Changing a minibinder against a HEPN domain-containing protein

The target is a HEPN domain-containing protein from Anaerolineae.

Target sequence: MADSREIRQQELARLLLQKARQDLALVRNVGDSGAVADEIIGFHVQQAVEKVLKSVLTRLGVPYEFTHDLALLYQQIESAGVSVPISLEAVEGLTAFAVQFRYILYEEEPGFDRRVGAKLAEELIEWAHSVIERPVQPQDEEDSDAPGAFL

Starting binder: GDEEVEEAVEELIDIVLDALENGDYGGVTHSFLENDEVEIYDSRTGKAVRLPAELAIDIMLVIDDALMLSREELKEKLREYARRFRRRRR

Modelled complex:
């Protein structure tokens, strides 16, 4: 019997990445339009990155917490031995947009470069795709008979 | 059975709401099991619930949006996914 855990982990990872692609598609369709504020775009870039990081954690079999904290997710990926192709500082900067969007009560807004944000999300999505679609090493497949189920 | 799935979803609702009230980073995790289930576990209370993996995946995707939902909207959405899963399995 094929290992249902790996199949389901792959399934969820792909669905998360598909949702990340939808956030990026929204960002790209708005483009430079002045009808949408920069912080709204920043929020969707943050959402795309969050889903990317969760997608990779899912594929790696690493349980993640119910969280929007990008730094926590980033650190879990790196602790699993996988390098995220952007700095932790860049990830933390994106979290501020998610928090600021929810509490925007002021006229002052930090600038957000939509083109840089979209390019960053695209690069992370491409990276996550390569990670989640990476073939399983033959030795790892044979470990499926180990007592690895959490109980 | 259908009643067992409904009961599991009610337990899951309690786990998620408790975690959100105690902080975004509370120790609620998930594990895929060999019998095509997912176990969701809250380390702070020791509560655990098991769901069919198909249902659990749908729910986990919704929970990613949970911070944009009221508590009542979250409850109803999770119950809706349970009802949809049951209809698919009838």
């Amino acid at each position: 019997m094929a290992d249902s855990r790996e199949i389901r982990q792959q399934e969820l990872a792909r669905l998360l990445l598909q949702k990340a692609r939808q956030d990026l598609a929204l960002v790209r369709n708005v483009g430079d339009s002045g009808a949408v504020a920069d912080e709204i775009i920043g929020f969707h870039v943050q959402q795309a990155v969050e889903k990317v990081l969760k997608s990779v954690l899912t594929r790696l079999g690493v349980p993640y917490e119910f969280t929007h904290d990008l730094a926590l997710l980033y650190q879990q990926i790196e602790s699993a031995g996988v390098s995220v192709p952007i700095s932790l500082e860049a990830v933390e900067g994106l979290t501020a947009f998610a928090v600021q969007f929810r509490y925007i009560l002021y006229e002052e807004e930090p600038g957000f470069d939509r083109r840089v944000g979209a390019k960053l999300a695209e690069e992370l999505i491409e990276w996550a795709h390569s990670v989640i679609e990476r073939p399983v090493q033959p030795q790892d497949e044979e470990d499926s008979d180990a007592p690895g189920a959490f109980l | 059975g259908d009643e067992e799935v409904e009961e599991a979803v009610e337990e899951l609702i309690d786990i998620v709401l408790d975690a959100l009230e105690n902080g975004d980073y509370g120790g609620v995790t998930h594990s895929f099991l060999e019998n095509d289930e997912v176990e969701i576990y809250d380390s702070r209370t020791g509560k655990a619930v098991r769901l069919p993996a198909e249902l659990a995946i749908d729910i986990m995707l919704v929970i990613d949006d949970a911070l944009m939902l009221s508590r009542e909207e979250l409850k109803e959405k999770l119950r809706e996914y349970a009802r949809r899963f049951r209809r698919r399995r009838r």

Each variant's structure and binding are computer predictions, not measurements.

1. The binder takes E39Y and L67R. Its Glu39, on strand 2, has no steady target contact, while Leu67, on helix 2, rests against target His68 and Arg102. With these changes, the complex is predicted to stay about as strong, so the starting binder remains the parent sequence. Tyr39 finds no steady partner either. Arg67 hydrogen-bonds to His68 but loses Arg102, possibly an even trade.

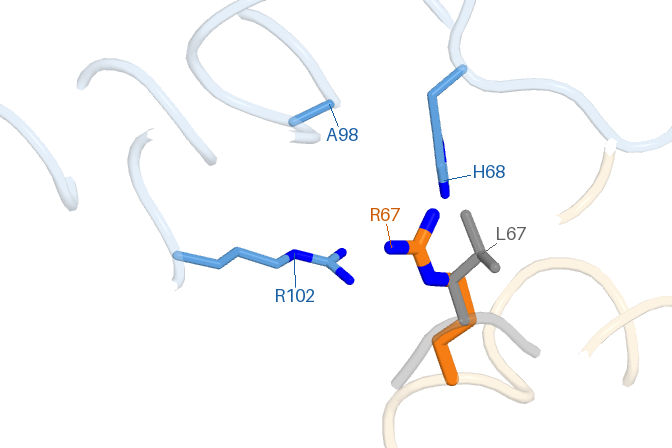
L67R, with the old side chain in gray, the new one in orange, and target His68, Ala98 and Arg102 in blue. Each close-up shows one of several predicted models, with close polar atoms joined by dashes; the text follows the consensus of the predictions, so the two can differ.

2. Y25L alters a binder loop residue that touches target Thr67 and hydrogen-bonds to Asp69, and V28F alters a strand 1 residue lying against target Phe66. Predicted affinity increases, and this variant becomes the parent sequence. Leu25 and Phe28 both contact Phe66, and binder Met60 switches to it from target Leu12. Phe28 also makes a backbone-to-backbone hydrogen bond with Phe66. A nonpolar cluster around that ring probably helps, though neither change can be credited alone.

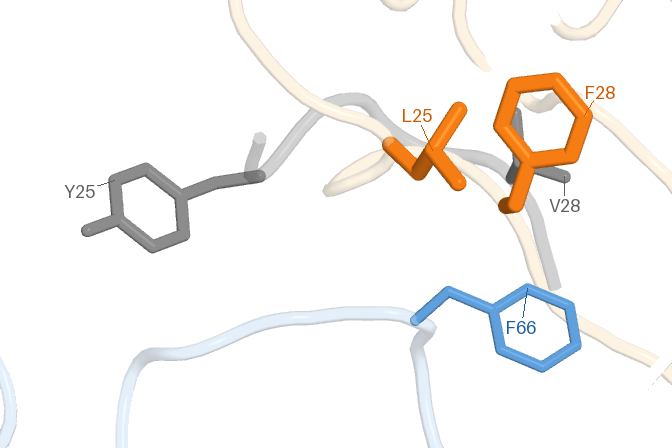
Y25L and V28F beside target Phe66, with the old binder laid onto the new pose.

3. H30Q comes with K75R. Binder His30, on strand 1, packs against target Tyr64, while Lys75, on helix 3, has no lasting contact. The variant is predicted to associate far less readily than the parent sequence and is dropped. Gln30 still meets Tyr64 and Arg75 stays unengaged, but binder Glu34 and Ile57 lose their packing against target Arg5 and Arg8, respectively. Histidine's flat ring may seat the binder better than a flexible amide.

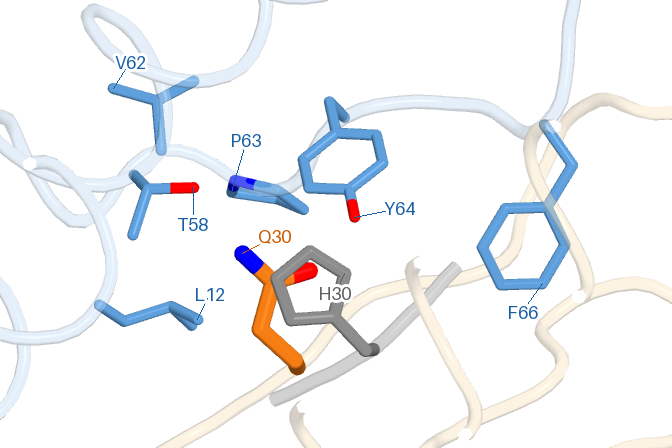
H30Q with nearby target residues, including Pro63, Tyr64 and Phe66.

4. This trial pairs T29K with E34Q. Binder Thr29, on strand 1, grazes target Tyr64 and Glu65, and loop residue Glu34 forms a salt bridge with target Arg5. After these changes, the binder is expected to hold on far more loosely, so the parent sequence stays. No reliable pose emerges. Neutral glutamine cannot keep the salt bridge, a plausible cost, though Lys29 may contribute.

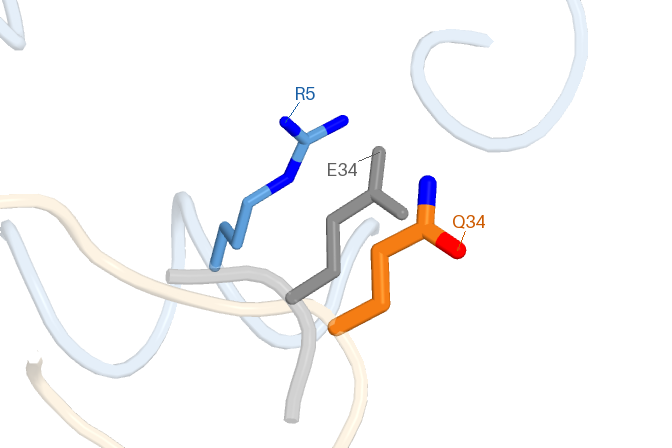
E34Q beside target Arg5.

5. A53P and M60K both fall on binder helix 2, where Ala53 touches target Arg8 and Met60 touches Phe66. Owing to the pair, the modelled complex weakens greatly, and neither is kept. The binder cannot be placed with confidence. Proline could distort the helix, and lysine would bring a charge into a nonpolar cluster.

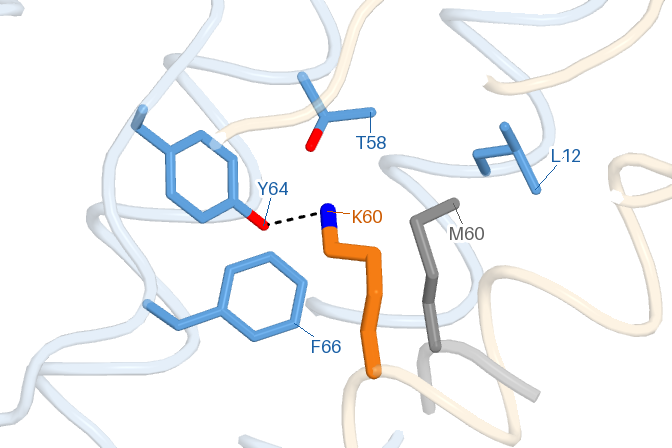
M60K with target Leu12, Thr58, Tyr64 and Phe66.

6. L25I and A53N change binder residues that contact target Phe66 and Arg8, respectively. Computed affinity falls far below that of the parent sequence, which is retained. The pose is uncertain, but isoleucine's branching may fit the ring poorly, or asparagine may crowd a spot suited to alanine.

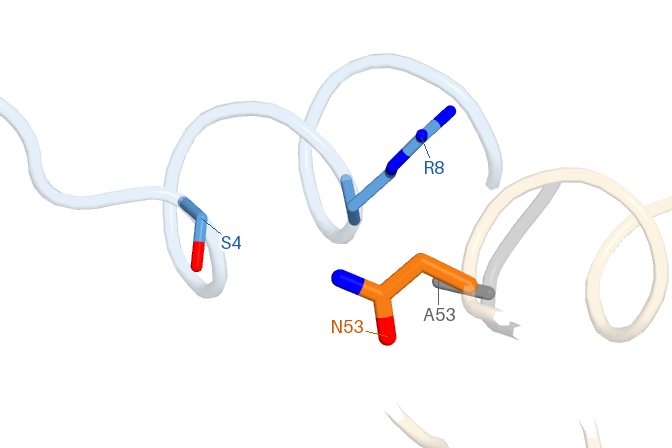
A53N near target Ser4 and Arg8, with the variant laid onto the parent sequence's pose.

7. E54N and I57V alter binder helix 2. Glu54 only brushes target Arg8, whereas Ile57 lies against Arg8, Glu11 and Leu12. In the prediction, this variant associates much less readily, and it is set aside. Asn54 still brushes Arg8, but Val57 reaches only Leu12. The shorter side chain probably leaves a gap, and removing a negative charge near Arg8 may add to the cost.

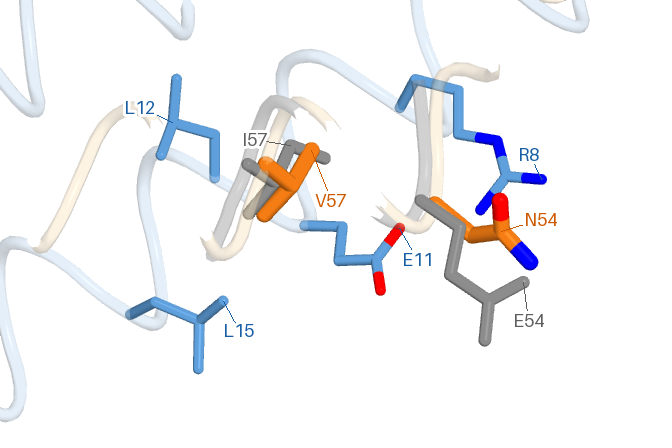
I57V and E54N with target Arg8, Glu11, Leu12 and Leu15.

8. Next on helix 2 are L61N and L67F. Binder Leu61 covers target Leu12, Leu15 and Leu16, and Leu67 meets target Phe43, His68 and Arg102. After the changes, the binder's predicted hold is far looser, so both are discarded. There is no dependable pose to inspect. Polar asparagine seems a poor match for three leucines, although the bulk of Phe67 could also matter.

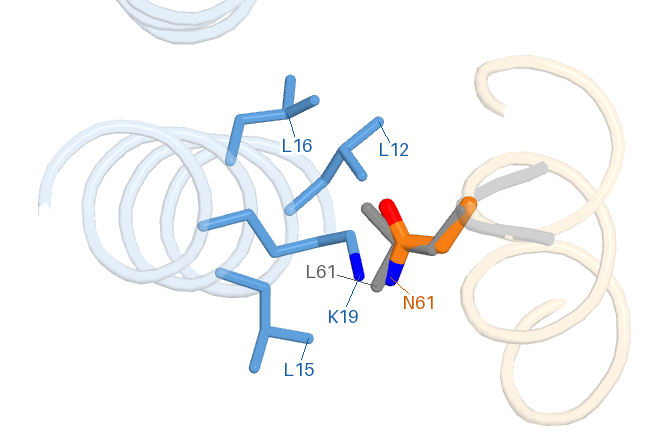
L61N near target Leu12, Leu15, Leu16 and Lys19, with the variant laid onto the parent sequence's pose.

9. E34F replaces the binder's salt-bridge partner for target Arg5, and E54D shortens a side chain that skims target Arg8. Owing to these changes, the complex is predicted to weaken sharply, and the parent sequence stands. The pose is again unresolved. As in trial 4, losing the charge at position 34 is a likely cause, but neither trial isolates it.

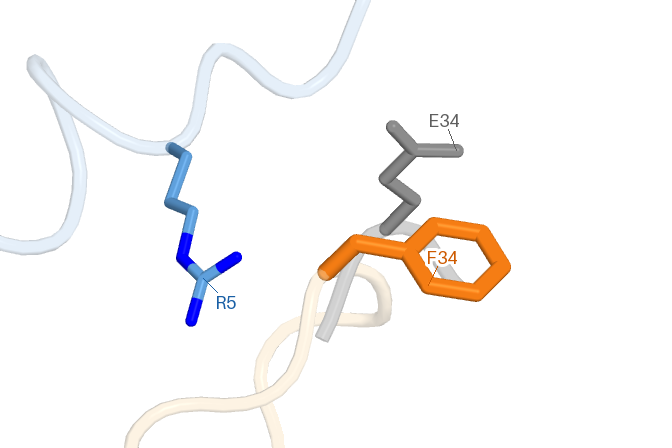
E34F beside target Arg5.

10. G26H is combined with D64V. Binder loop residue Gly26 lightly touches target Glu65 and Phe66. Asp64, on binder helix 2, forms a salt bridge with target Lys54 but sits near the like-charged Glu50. The variant's predicted affinity drops steeply, and it is not kept. The pose shifts: His26 has no steady contact, Val64 meets target Phe66, Thr67 and His68, and binder Leu25 leaves Phe66. Binder Phe32 and Ala53 also leave target Arg8. The loop may need glycine's backbone freedom.

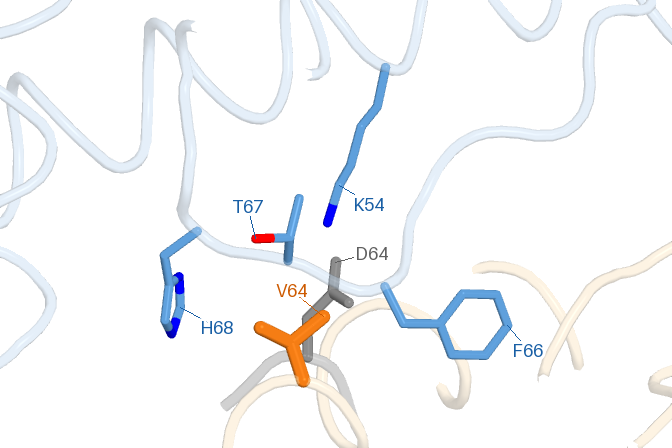
D64V with target Lys54, Phe66, Thr67 and His68, the old binder laid onto the new pose.

11. L25V and E54Y change the binder's loop contact with target Phe66 and its glancing contact with Arg8. This variant is expected to associate far less readily than the parent sequence, which carries on. Val25 hardly reaches Phe66, Tyr54 only grazes Arg8, and binder Ile57 loses Arg8. Leucine's extra reach may matter at position 25.

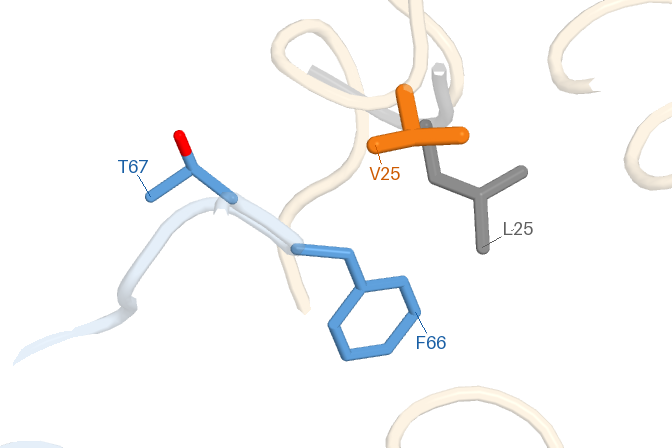
L25V beside target Phe66 and Thr67.

12. D64V is combined with L67D. Binder Asp64 pairs with target Lys54 near Glu50, and Leu67 contacts target Phe43, His68 and Arg102. After these changes, the binder is predicted to hold on more tightly, and it becomes the parent sequence. Val64 packs against target Leu16, Lys19 and Lys51, and Asp67 hydrogen-bonds to His68. Binder Thr29 and Met60 pick up target Glu65 and Leu12, respectively, although Ile57 loses target Arg8. New packing and less repulsion from Glu50 may outweigh the lost salt bridge. Trial 10 also contains D64V, so the accompanying change evidently matters.

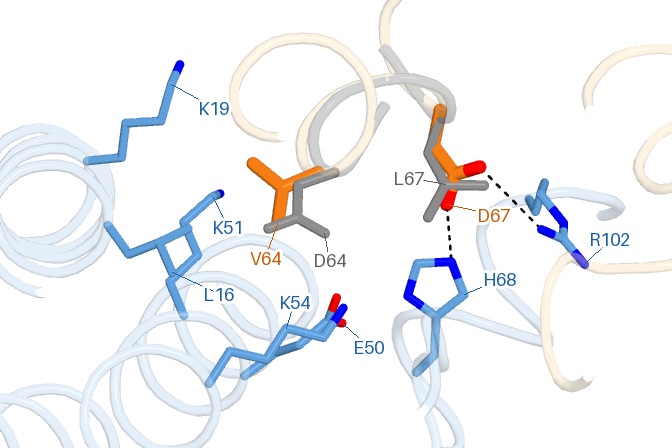
D64V and L67D with target Leu16, Lys19, Glu50, Lys51, Lys54, His68 and Arg102.

13. This trial makes E34Q and L61K. Binder Glu34 pairs with target Arg5, and Leu61 now touches target Lys19 as well as Leu12, Leu15 and Leu16. Owing to the two changes, the computed complex weakens greatly, and both are dropped. No trustworthy pose results. Besides the lost salt bridge, a lysine facing leucines and another lysine is probably unfavorable.

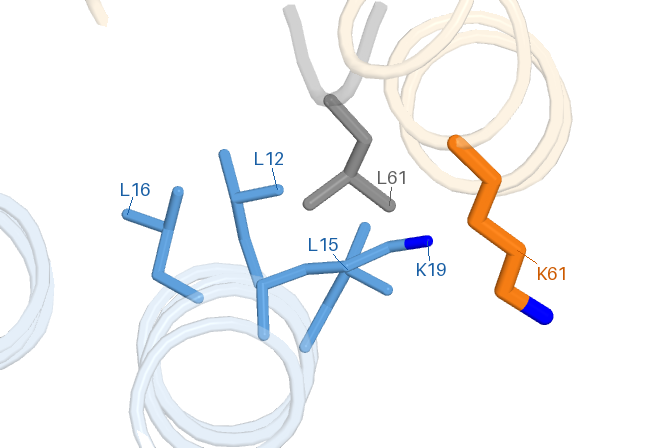
L61K with target Leu12, Leu15, Leu16 and Lys19.

14. H30Q is paired with D65E. Binder His30 rests against target Tyr64, and Asp65, on helix 2, forms salt bridges with target Lys19 and Lys51. Modelled affinity is far lower than for the parent sequence, which stays. Without a reliable pose, contacts cannot explain this. Glutamate keeps the charge, so its extra length or the loss of the histidine may be responsible.

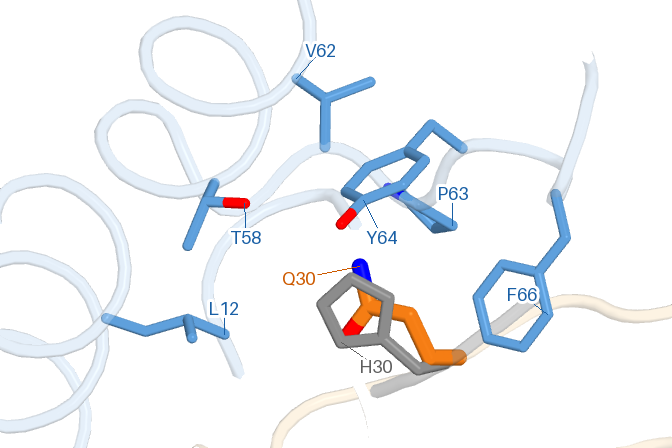
H30Q with target residues including Thr58, Tyr64 and Phe66.

15. F28V and H30Q both alter binder strand 1. Phe28 has packing and a backbone hydrogen bond with target Phe66, and His30 contacts target Tyr64. The variant is predicted to associate much less readily and is not carried forward. Val28 still touches Phe66 but lacks the backbone bond. Gln30 touches both target rings and hydrogen-bonds to Tyr64, apparently without making up for the two binder rings removed.

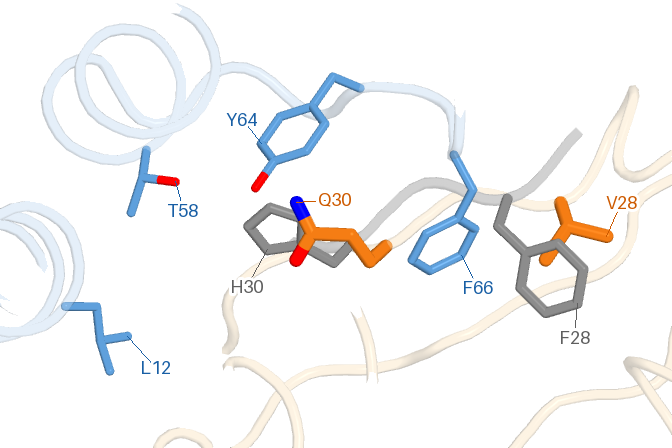
H30Q and F28V with target Leu12, Thr58, Tyr64 and Phe66.

16. H30Q comes with M68Q. Binder His30 lies against target Tyr64, while Met68, on helix 2, just reaches target His44. After these changes, the expected hold is far looser, and the parent sequence is kept. Gln30 contacts Tyr64 and Phe66 and Gln68 meets target Arg102, but binder Leu25 loses Phe66. Every variant with H30Q fares much worse, which points to His30 even though it is never changed alone.

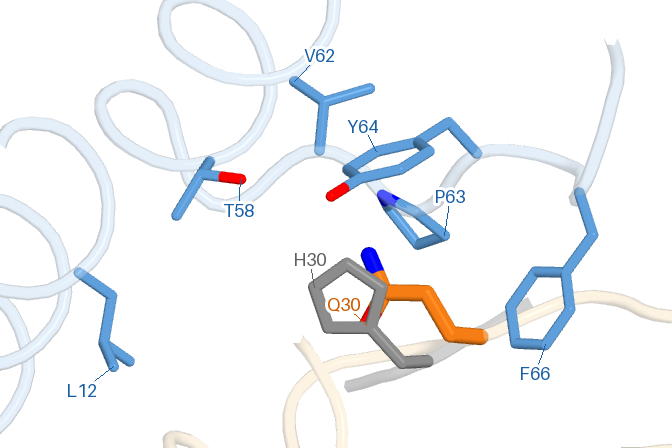
H30Q with target residues including Val62, Tyr64 and Phe66.

The best design comes from trial 12. It carries Y25L, V28F, D64V and L67D and is predicted to bind far better than the starting binder.

Final binder: GDEEVEEAVEELIDIVLDALENGDLGGFTHSFLENDEVEIYDSRTGKAVRLPAELAIDIMLVIVDADMLSREELKEKLREYARRFRRRRR

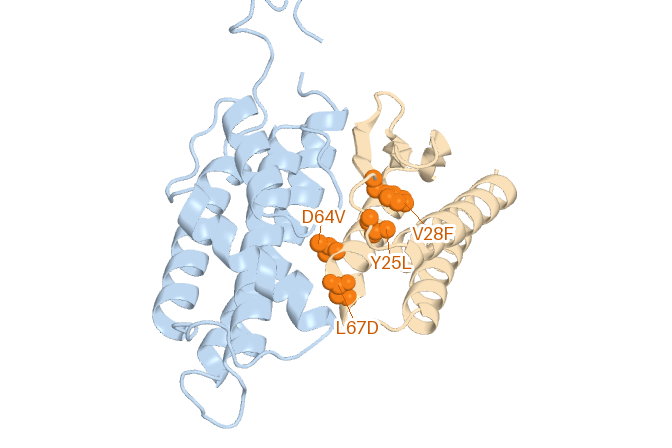
The final complex, with the target pale blue, the binder pale orange and the side chains changed by Y25L, V28F, D64V and L67D as orange spheres.

The predictions favor nonpolar cover on two parts of this target. Around target Phe66, that means binder Leu25, Phe28 and Ile63, with His30 against neighboring target Tyr64. Along the target helix bearing Leu12, Leu15 and Leu16, it means binder Phe32, Ile57, Met60, Leu61 and Val64. They also favor acidic partners around these patches: binder Glu34 for target Arg5, Asp36 for Arg8, Asp65 for Lys19 and Lys51, and Asp67 for His68. Val64 and Asp67 are best taken together.

Because the changes come in pairs, what to avoid is an inference. The predictions argue against glutamine at binder position 30, an uncharged residue at 34, polar or charged residues at 60 and 61, shorter side chains at 25, 28 and 57, and larger ones in place of Gly26 or Ala53.